Target, a beta/gamma crystallin from Rhodobacterales: MTPFQCTTFAAILIATPALAQNDVFYVSGAGDDYTIASNANGYVLTSRYPKARFVEAGADSRVVRGVETFYFGKDCDAFHDLFGNGTWGWANGGFGAEFDGFRLMFPRQELPEGPGLDCRW

Starting design, an 82-residue minibinder: QSRAEWNNPNGNDEDITLHVYLDDPRSGGRLRLLTISKAEARRLADFSDDELRRRYDLSDESARFLRKVIRAFAKDLEARAQ

Folding the sequences together gives this model.
Amino acid sequence: MTPFQCTTFAAILIATPALAQNDVFYVSGAGDDYTIASNANGYVLTSRYPKARFVEAGADSRVVRGVETFYFGKDCDAFHDLFGNGTWGWANGGFGAEFDGFRLMFPRQELPEGPGLDCRW
Amino acid sequence: QSRAEWNNPNGNDEDITLHVYLDDPRSGGRLRLLTISKAEARRLADFSDDELRRRYDLSDESARFLRKVIRAFAKDLEARAQ
């Protein structure tokens, strides 16, 4: 018997996914399609198709492949497994995120409903 | 710093394109974007650093980076065809 009665309670609290947002594609400046879902913590941007990124690290070089995910937080923070921490916001008819050495842009597009709509870049 | 990626915008390998962002002193402090098709990358894979340097008017460092990227892209294209 577990000491945490809250485990059963937490399993009952089901967050509603943004199911309709999964069928809408947003196009980055590089031409890649993303789906965008929102939740209480912000936005999750998931590439429609696998991507490849060339990574050069001193003597070693490799290609990182797979479906790519960006996280936009409600504090205007952003995260990516490869690029680490960055910032995101609305700018000039679109939205995007900036990381050290990388910028992701979605020109002339609007984020779906969710937190963080007032992040100004 | 120079970067490279390739994408599959339509979910098939026919449209895959190499994007190279070069941090080259010849570009006046701006990143130089090269967009290279599958067919072009296959031809360029046989180029030396010096041939790439001259073709794109690059520094030695950018030419070496570009050669590494083109060869990695071409190798990945071969793996996808298997």

The site consists mainly of target strands and nearby loops. The binder's first strand pairs with the backbone of target Ala52 and Phe54, while its third helix covers that phenylalanine and forms salt bridges with target Glu56 and Arg65. Every structure and outcome here is computed, and none has been measured in a lab. Each variant is made from and compared with the current lead, initially the starting design.

## Variant 1

Problem: Binder Asn10, in a loop, only grazes target Tyr49. What happens with aspartate in place of Asn10?

Solution: Predicted affinity holds about steady, and the change is dropped. Aspartate makes the same marginal contact, so its charge probably has little to act on.

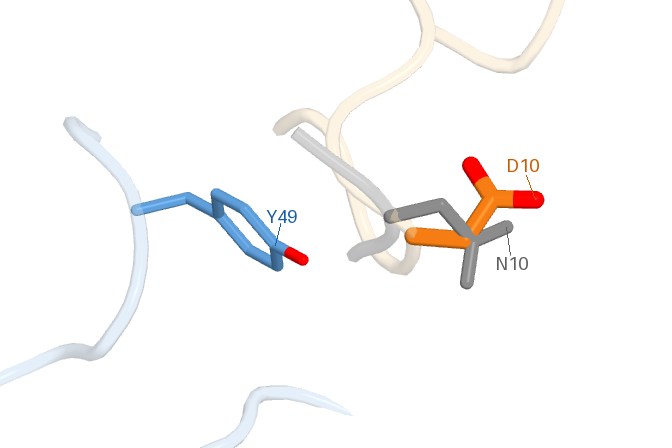
Aspartate in place of binder Asn10 near target Tyr49, with the old side chain gray, the new one orange and the target blue. In every panel, a dashed line is a polar contact in that particular model; the text follows the consensus of the predictions, so the two can differ.

## Variant 2

Problem: Binder Ala4, in the first strand, shares a backbone hydrogen bond with target Phe54. How does leucine in place of Ala4 fare?

Solution: Predicted affinity decreases sharply, so alanine stays. No reliable binding arrangement emerges, although crowding of the paired strands is a plausible cause.

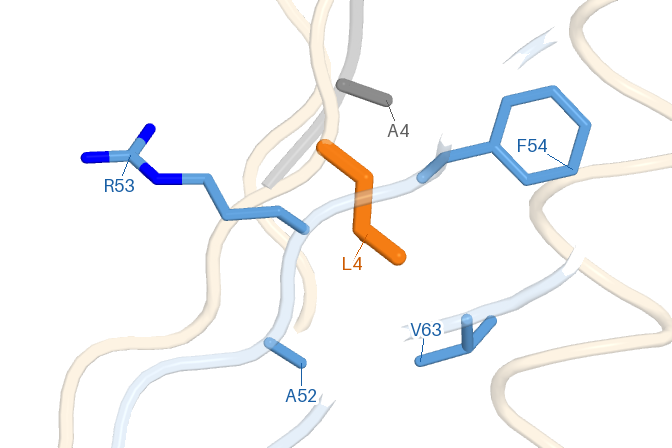
Leucine in place of binder Ala4, with target Ala52, Arg53, Phe54 and Val63.

## Variant 3

Problem: Binder Glu5 forms salt bridges with target Lys51 and Arg53. On the third helix, Phe65 touches target Phe54 and Glu56, and Ala72 touches target Phe54. What follows from arginine in place of Glu5, glycine in place of Phe65 and leucine in place of Ala72?

Solution: The set brings a large decrease in predicted affinity and is discarded. The modelled complex is too uncertain to interpret. Arginine may repel the positive target residues, and glycine may loosen the helix, but no single change can be blamed.

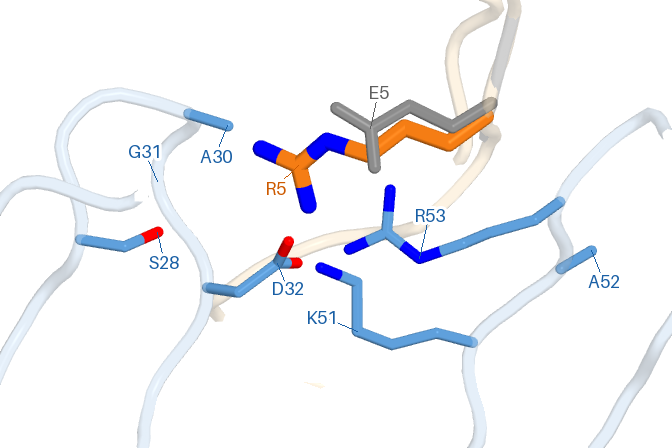
Arginine in place of binder Glu5, overlaid on the current lead's pose near target Asp32, Lys51 and Arg53.

## Variant 4

Problem: Binder Arg80, late in the third helix, lies near the similarly charged target Arg65. What does glutamate in place of Arg80 do?

Solution: Predicted affinity is essentially unchanged, and the current lead stands. Glutamate finds no lasting partner, so reversing the charge yields no stable salt bridge.

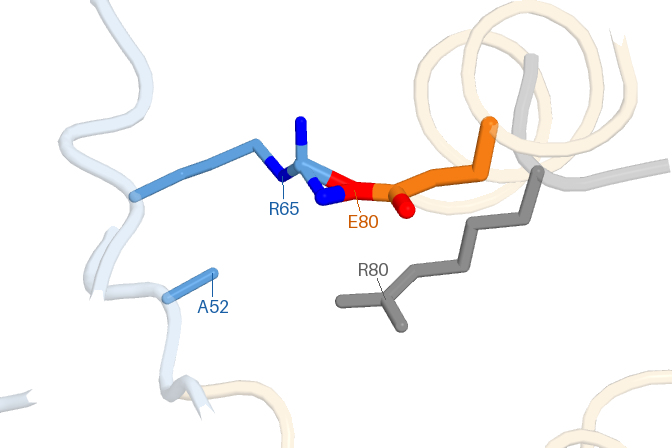
Glutamate in place of binder Arg80, with target Ala52 and Arg65.

## Variant 5

Problem: Where the binder's backbone pairs with target Phe54, what is the effect of glutamate in place of Ala4?

Solution: Predicted affinity decreases steeply, and the change is rejected. The binder cannot be placed with confidence. Glutamate and leucine differ in polarity but both exceed alanine in size, which suggests limited room.

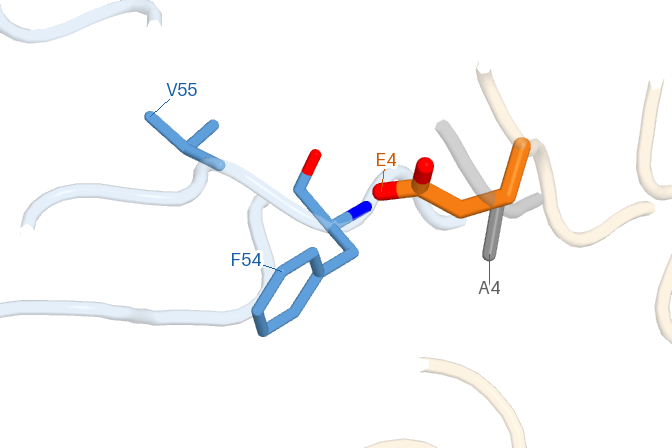
Glutamate in place of binder Ala4, with target Phe54 and Val55.

## Variant 6

Problem: Valine generally suits strands. What comes of valine in place of Ala4, opposite target Phe54?

Solution: Again predicted affinity decreases greatly, and alanine remains. There is no dependable complex to inspect, but even a small branched side chain seems too bulky here.

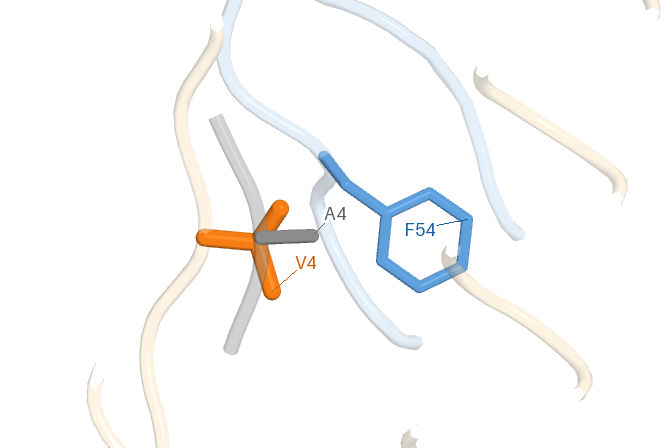
Valine in place of binder Ala4, beside target Phe54.

## Variant 7

Problem: Binder Ala72 rests against target Phe54. How does the design respond to glutamine in place of Ala72?

Solution: Predicted affinity stays about level, so glutamine is not adopted. It touches target Phe54 and Val63, but binder Asn7 stops packing against target Asp32. These and other small shifts may offset one another.

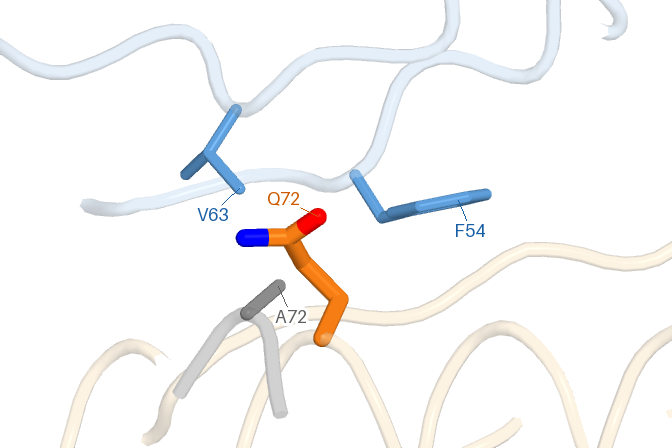
Glutamine in place of binder Ala72, with target Phe54 and Val63.

## Variant 8

Problem: Methionine in place of Arg80 removes a positive binder charge near target Arg65. What is the result?

Solution: Predicted affinity hardly moves, and arginine stays. Methionine makes no persistent contact. Together with the glutamate result, this suggests that the original repulsion costs little.

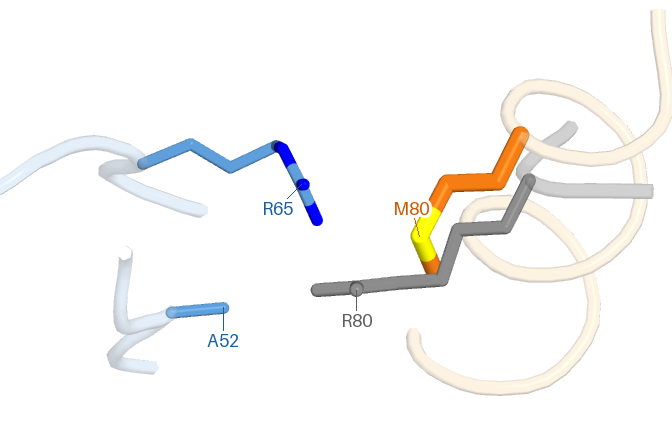
Methionine in place of binder Arg80, with target Ala52 and Arg65.

## Variant 9

Problem: Binder Asn10 grazes target Tyr49, binder Ala72 touches target Phe54, and binder Ala79, on the third helix, has no regular partner. What happens with aspartate in place of Asn10, phenylalanine in place of Ala72 and arginine in place of Ala79?

Solution: Predicted affinity increases, and all three changes enter the current lead. Phe72 spans target Phe54, Ser61 and Val63, Arg79 leans on target Arg65 despite their like charges, and Asp10 remains peripheral. Binder Lys68 gains hydrogen bonds to target Ser61 and the Gly58 backbone. The ring's broader packing is a plausible cause, though this variant does not isolate it.

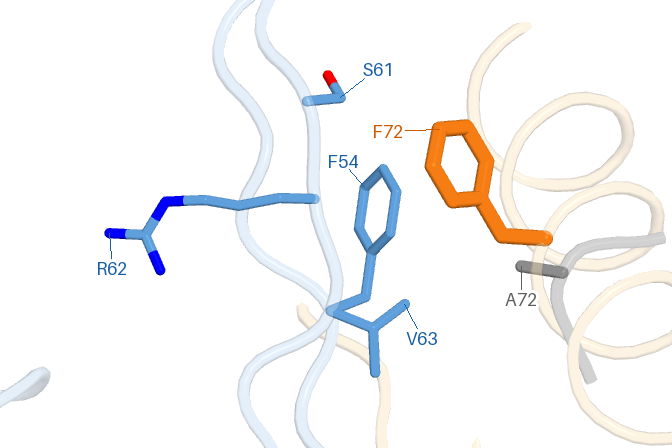
Phenylalanine in place of binder Ala72, with target Phe54, Ser61, Arg62 and Val63.

## Variant 10

Problem: Binder Glu5 pairs with target Lys51 and Arg53, Asp10 skims target Tyr49, and Phe72 covers target Phe54, Ser61 and Val63. What about leucine in place of Glu5, proline in place of Asp10 and tryptophan in place of Phe72?

Solution: Predicted affinity decreases, and none is kept. Leucine touches target Arg53 and Phe83, proline meets target Tyr49, and tryptophan adds target Arg62. The lost salt bridges, along with hydrogen bonds lost by binder Asn7 and Lys68, may outweigh the extra packing.

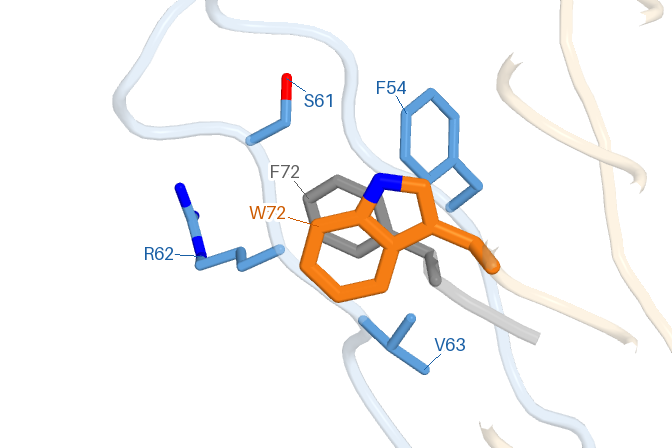
Tryptophan in place of binder Phe72, with target Phe54, Ser61, Arg62 and Val63.

## Variant 11

Problem: Binder Phe72 lies across target Phe54, Ser61 and Val63. How does leucine in place of Phe72 compare?

Solution: Predicted affinity decreases markedly, so phenylalanine stays. Leucine reaches only target Phe54, and binder Lys68 loses its hydrogen bonds to target Gly58 and Ser61. Hydrophobicity alone appears insufficient without the ring's reach and shape.

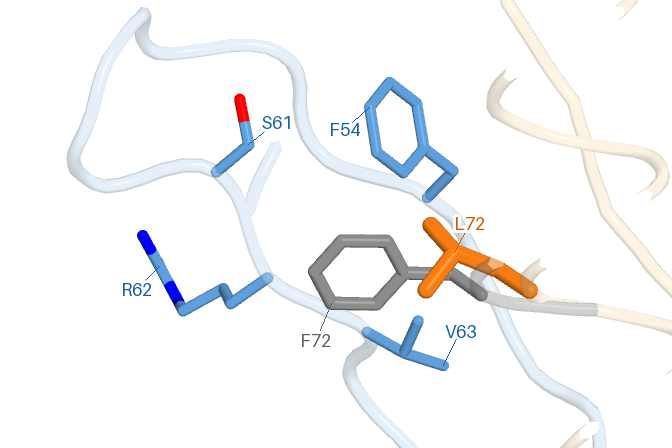
Leucine in place of binder Phe72, with target Phe54, Ser61, Arg62 and Val63.

## Variant 12

Problem: Binder Asp76, on the third helix, forms a salt bridge with target Arg65. What does glutamine in place of Asp76 bring?

Solution: Predicted affinity decreases, and aspartate is retained. Glutamine hydrogen-bonds to target Arg65, but binder Arg79 no longer packs there. The negative charge probably helps hold the two arginines together.

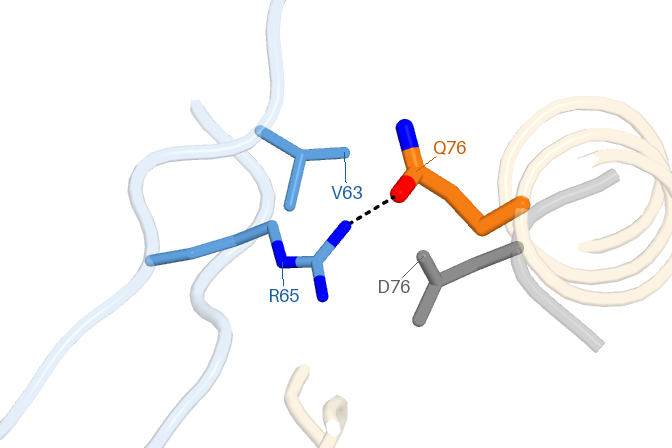
Glutamine in place of binder Asp76, with target Val63 and Arg65.

## Variant 13

Problem: Where the binder's ring covers target Phe54, Ser61 and Val63, what follows from glutamate in place of Phe72?

Solution: A decrease in predicted affinity leaves the current lead intact. Glutamate touches target Phe54 and Val63 but misses Ser61, and binder Lys68 again loses two hydrogen bonds. Keeping more of the ring's reach may explain why it costs less than leucine.

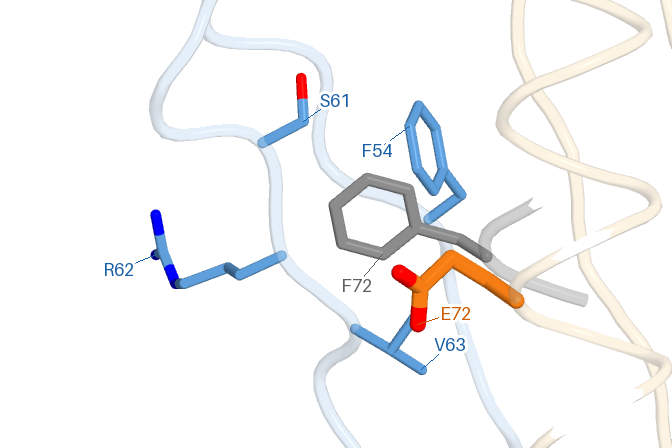
Glutamate in place of binder Phe72, with target Phe54, Ser61, Arg62 and Val63.

## Variant 14

Problem: Binder Asn7, in the first strand, hydrogen-bonds to target Asp32 and Lys51. What happens with phenylalanine in place of Asn7?

Solution: Predicted affinity increases, making this the current lead. The ring lies against target Ala30, Gly31, Asp32 and Lys51, and binder Asp10 gains a backbone hydrogen bond to target Tyr49. Broad packing seems worth more here than polar bonds that compete with water.

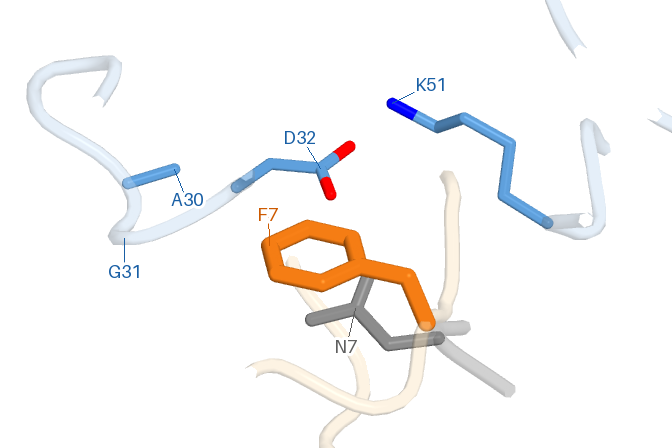
Phenylalanine in place of binder Asn7, with target Ala30, Gly31, Asp32 and Lys51.

## Variant 15

Problem: Binder Arg3, in the first strand, touches target Phe83 and Gly101 and hydrogen-bonds to the backbone of target Asp100. How does lysine in place of Arg3 fare?

Solution: Predicted affinity increases, and lysine is carried forward. It keeps those contacts and adds target Phe102. Its slimmer tip may fit better beside the aromatic rings.

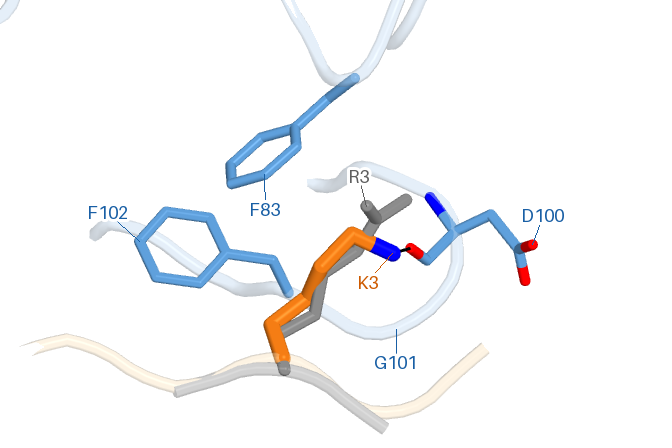
Lysine in place of binder Arg3, with target Phe83, Asp100, Gly101 and Phe102.

## Variant 16

Problem: Binder Lys3 contacts target Phe83 and Asp100 through Phe102, Arg42 in the first helix has no steady target partner, and Arg79 touches target Arg65. What results from arginine in place of Lys3, leucine in place of Arg42 and glutamate in place of Arg79?

Solution: The combination decreases predicted affinity and is set aside. Arg3 contacts target Gly101 and Phe102 but approaches the positive target Arg53, while Leu42 and Glu79 make no lasting target contact. Undoing the previous change probably contributes, though the other two may also matter.

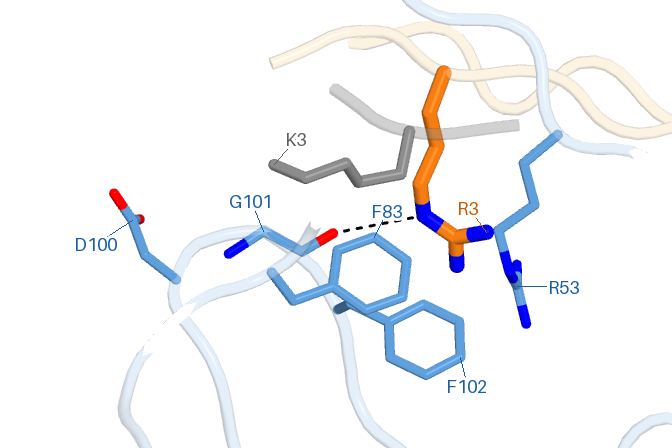
Arginine in place of binder Lys3, with target Arg53, Phe83, Asp100, Gly101 and Phe102.

## Variant 17

Problem: Binder Lys68 rests on target Phe54, forms a salt bridge with target Glu56 and hydrogen-bonds to target Gly58 and Ser61. What does isoleucine in place of Lys68 do?

Solution: Predicted affinity decreases sharply, so lysine remains. Isoleucine only brushes target Phe54 and Glu56, likely because it lacks both the length and the charged tip that this network needs.

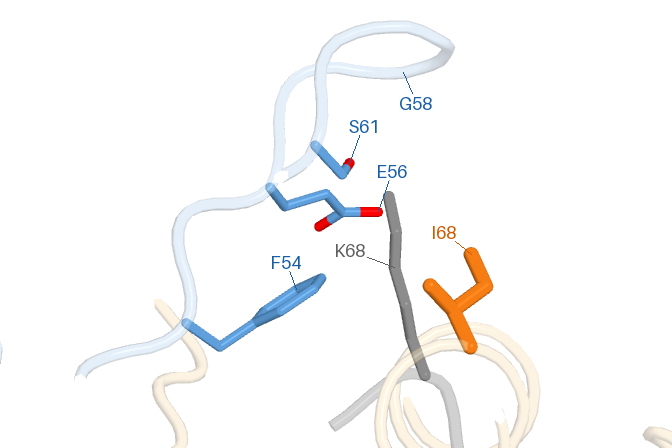
Isoleucine in place of binder Lys68, with target Phe54, Glu56, Gly58 and Ser61.

## Variant 18

Problem: Binder Glu5 bridges target Lys51 and Arg53, near the acidic target Asp32 and Glu68. In the binder's loops, Pro9 skims target Gly31, Asp33 and Tyr49, and Leu31 touches target Gly101 and Phe102. What about tyrosine in place of Glu5, serine in place of Pro9 and tryptophan in place of Leu31?

Solution: Predicted affinity decreases greatly, and all three are dropped. Tyrosine meets target Lys51, Arg53 and Phe83 without salt bridges, serine stays marginal, and tryptophan merely grazes target Leu82 and Asp100. Binder Lys3 also loses its hold on target Asp100 and Phe102. Lost charge pairing and disturbed packing could both contribute.

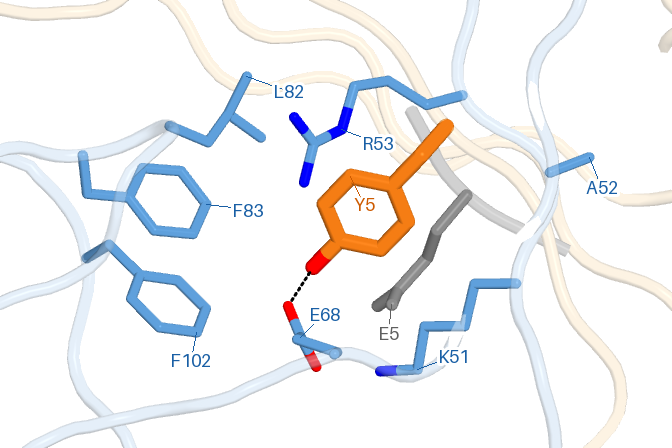
Tyrosine in place of binder Glu5, with target residues including Lys51, Arg53 and Phe83.

## Variant 19

Problem: Binder Phe7 covers target Ala30, Gly31, Asp32 and Lys51. What is the effect of lysine in place of Phe7?

Solution: There is a large decrease in predicted affinity, and phenylalanine stays. Lysine forms a salt bridge with target Asp32 and a hydrogen bond to the target Ala30 backbone. These apparently cannot replace the ring's packing, and binder Lys3 and Glu5 lose contacts too.

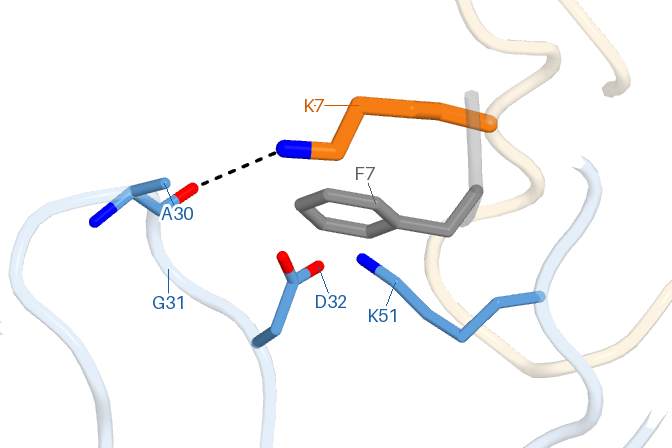
Lysine in place of binder Phe7, with target Ala30, Gly31, Asp32 and Lys51.

## What the predictions favor

The best design overall is variant 15: QSKAEWFNPDGNDEDITLHVYLDDPRSGGRLRLLTISKAEARRLADFSDDELRRRYDLSDESARFLRKVIRFFAKDLERRAQ

It carries Lys3, Phe7, Asp10, Phe72 and Arg79, and its predicted affinity is far above that of the start, with a confidently modelled interface.

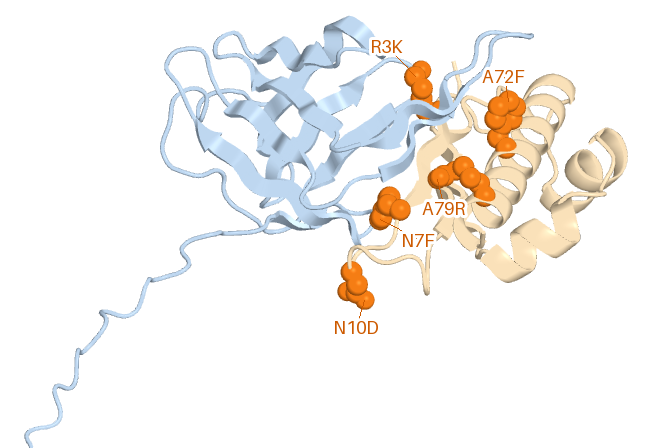
The final complex, with the target pale blue, the binder pale orange and side chains that differ from the start as orange spheres.

Along the binder's first strand, the predictions favor backbone pairing with target Ala52 and Phe54, supported by lysine at position 3, a small alanine at 4 and phenylalanine at 7. Glutamate at 5 appears to suit target Lys51 and Arg53, although it is only ever replaced alongside other changes.

On the third helix, they favor lysine at 68 to reach target Glu56, Gly58 and Ser61, phenylalanine at 72 to cover target Phe54 and Val63, and aspartate at 76 facing target Arg65. The single changes tried at binder positions 10 and 80 matter little.

The predictions argue against enlarging binder Ala4, removing the charges at 68 or 76, and trading the rings at 7 or 72 for non-aromatic side chains, even when a new salt bridge forms.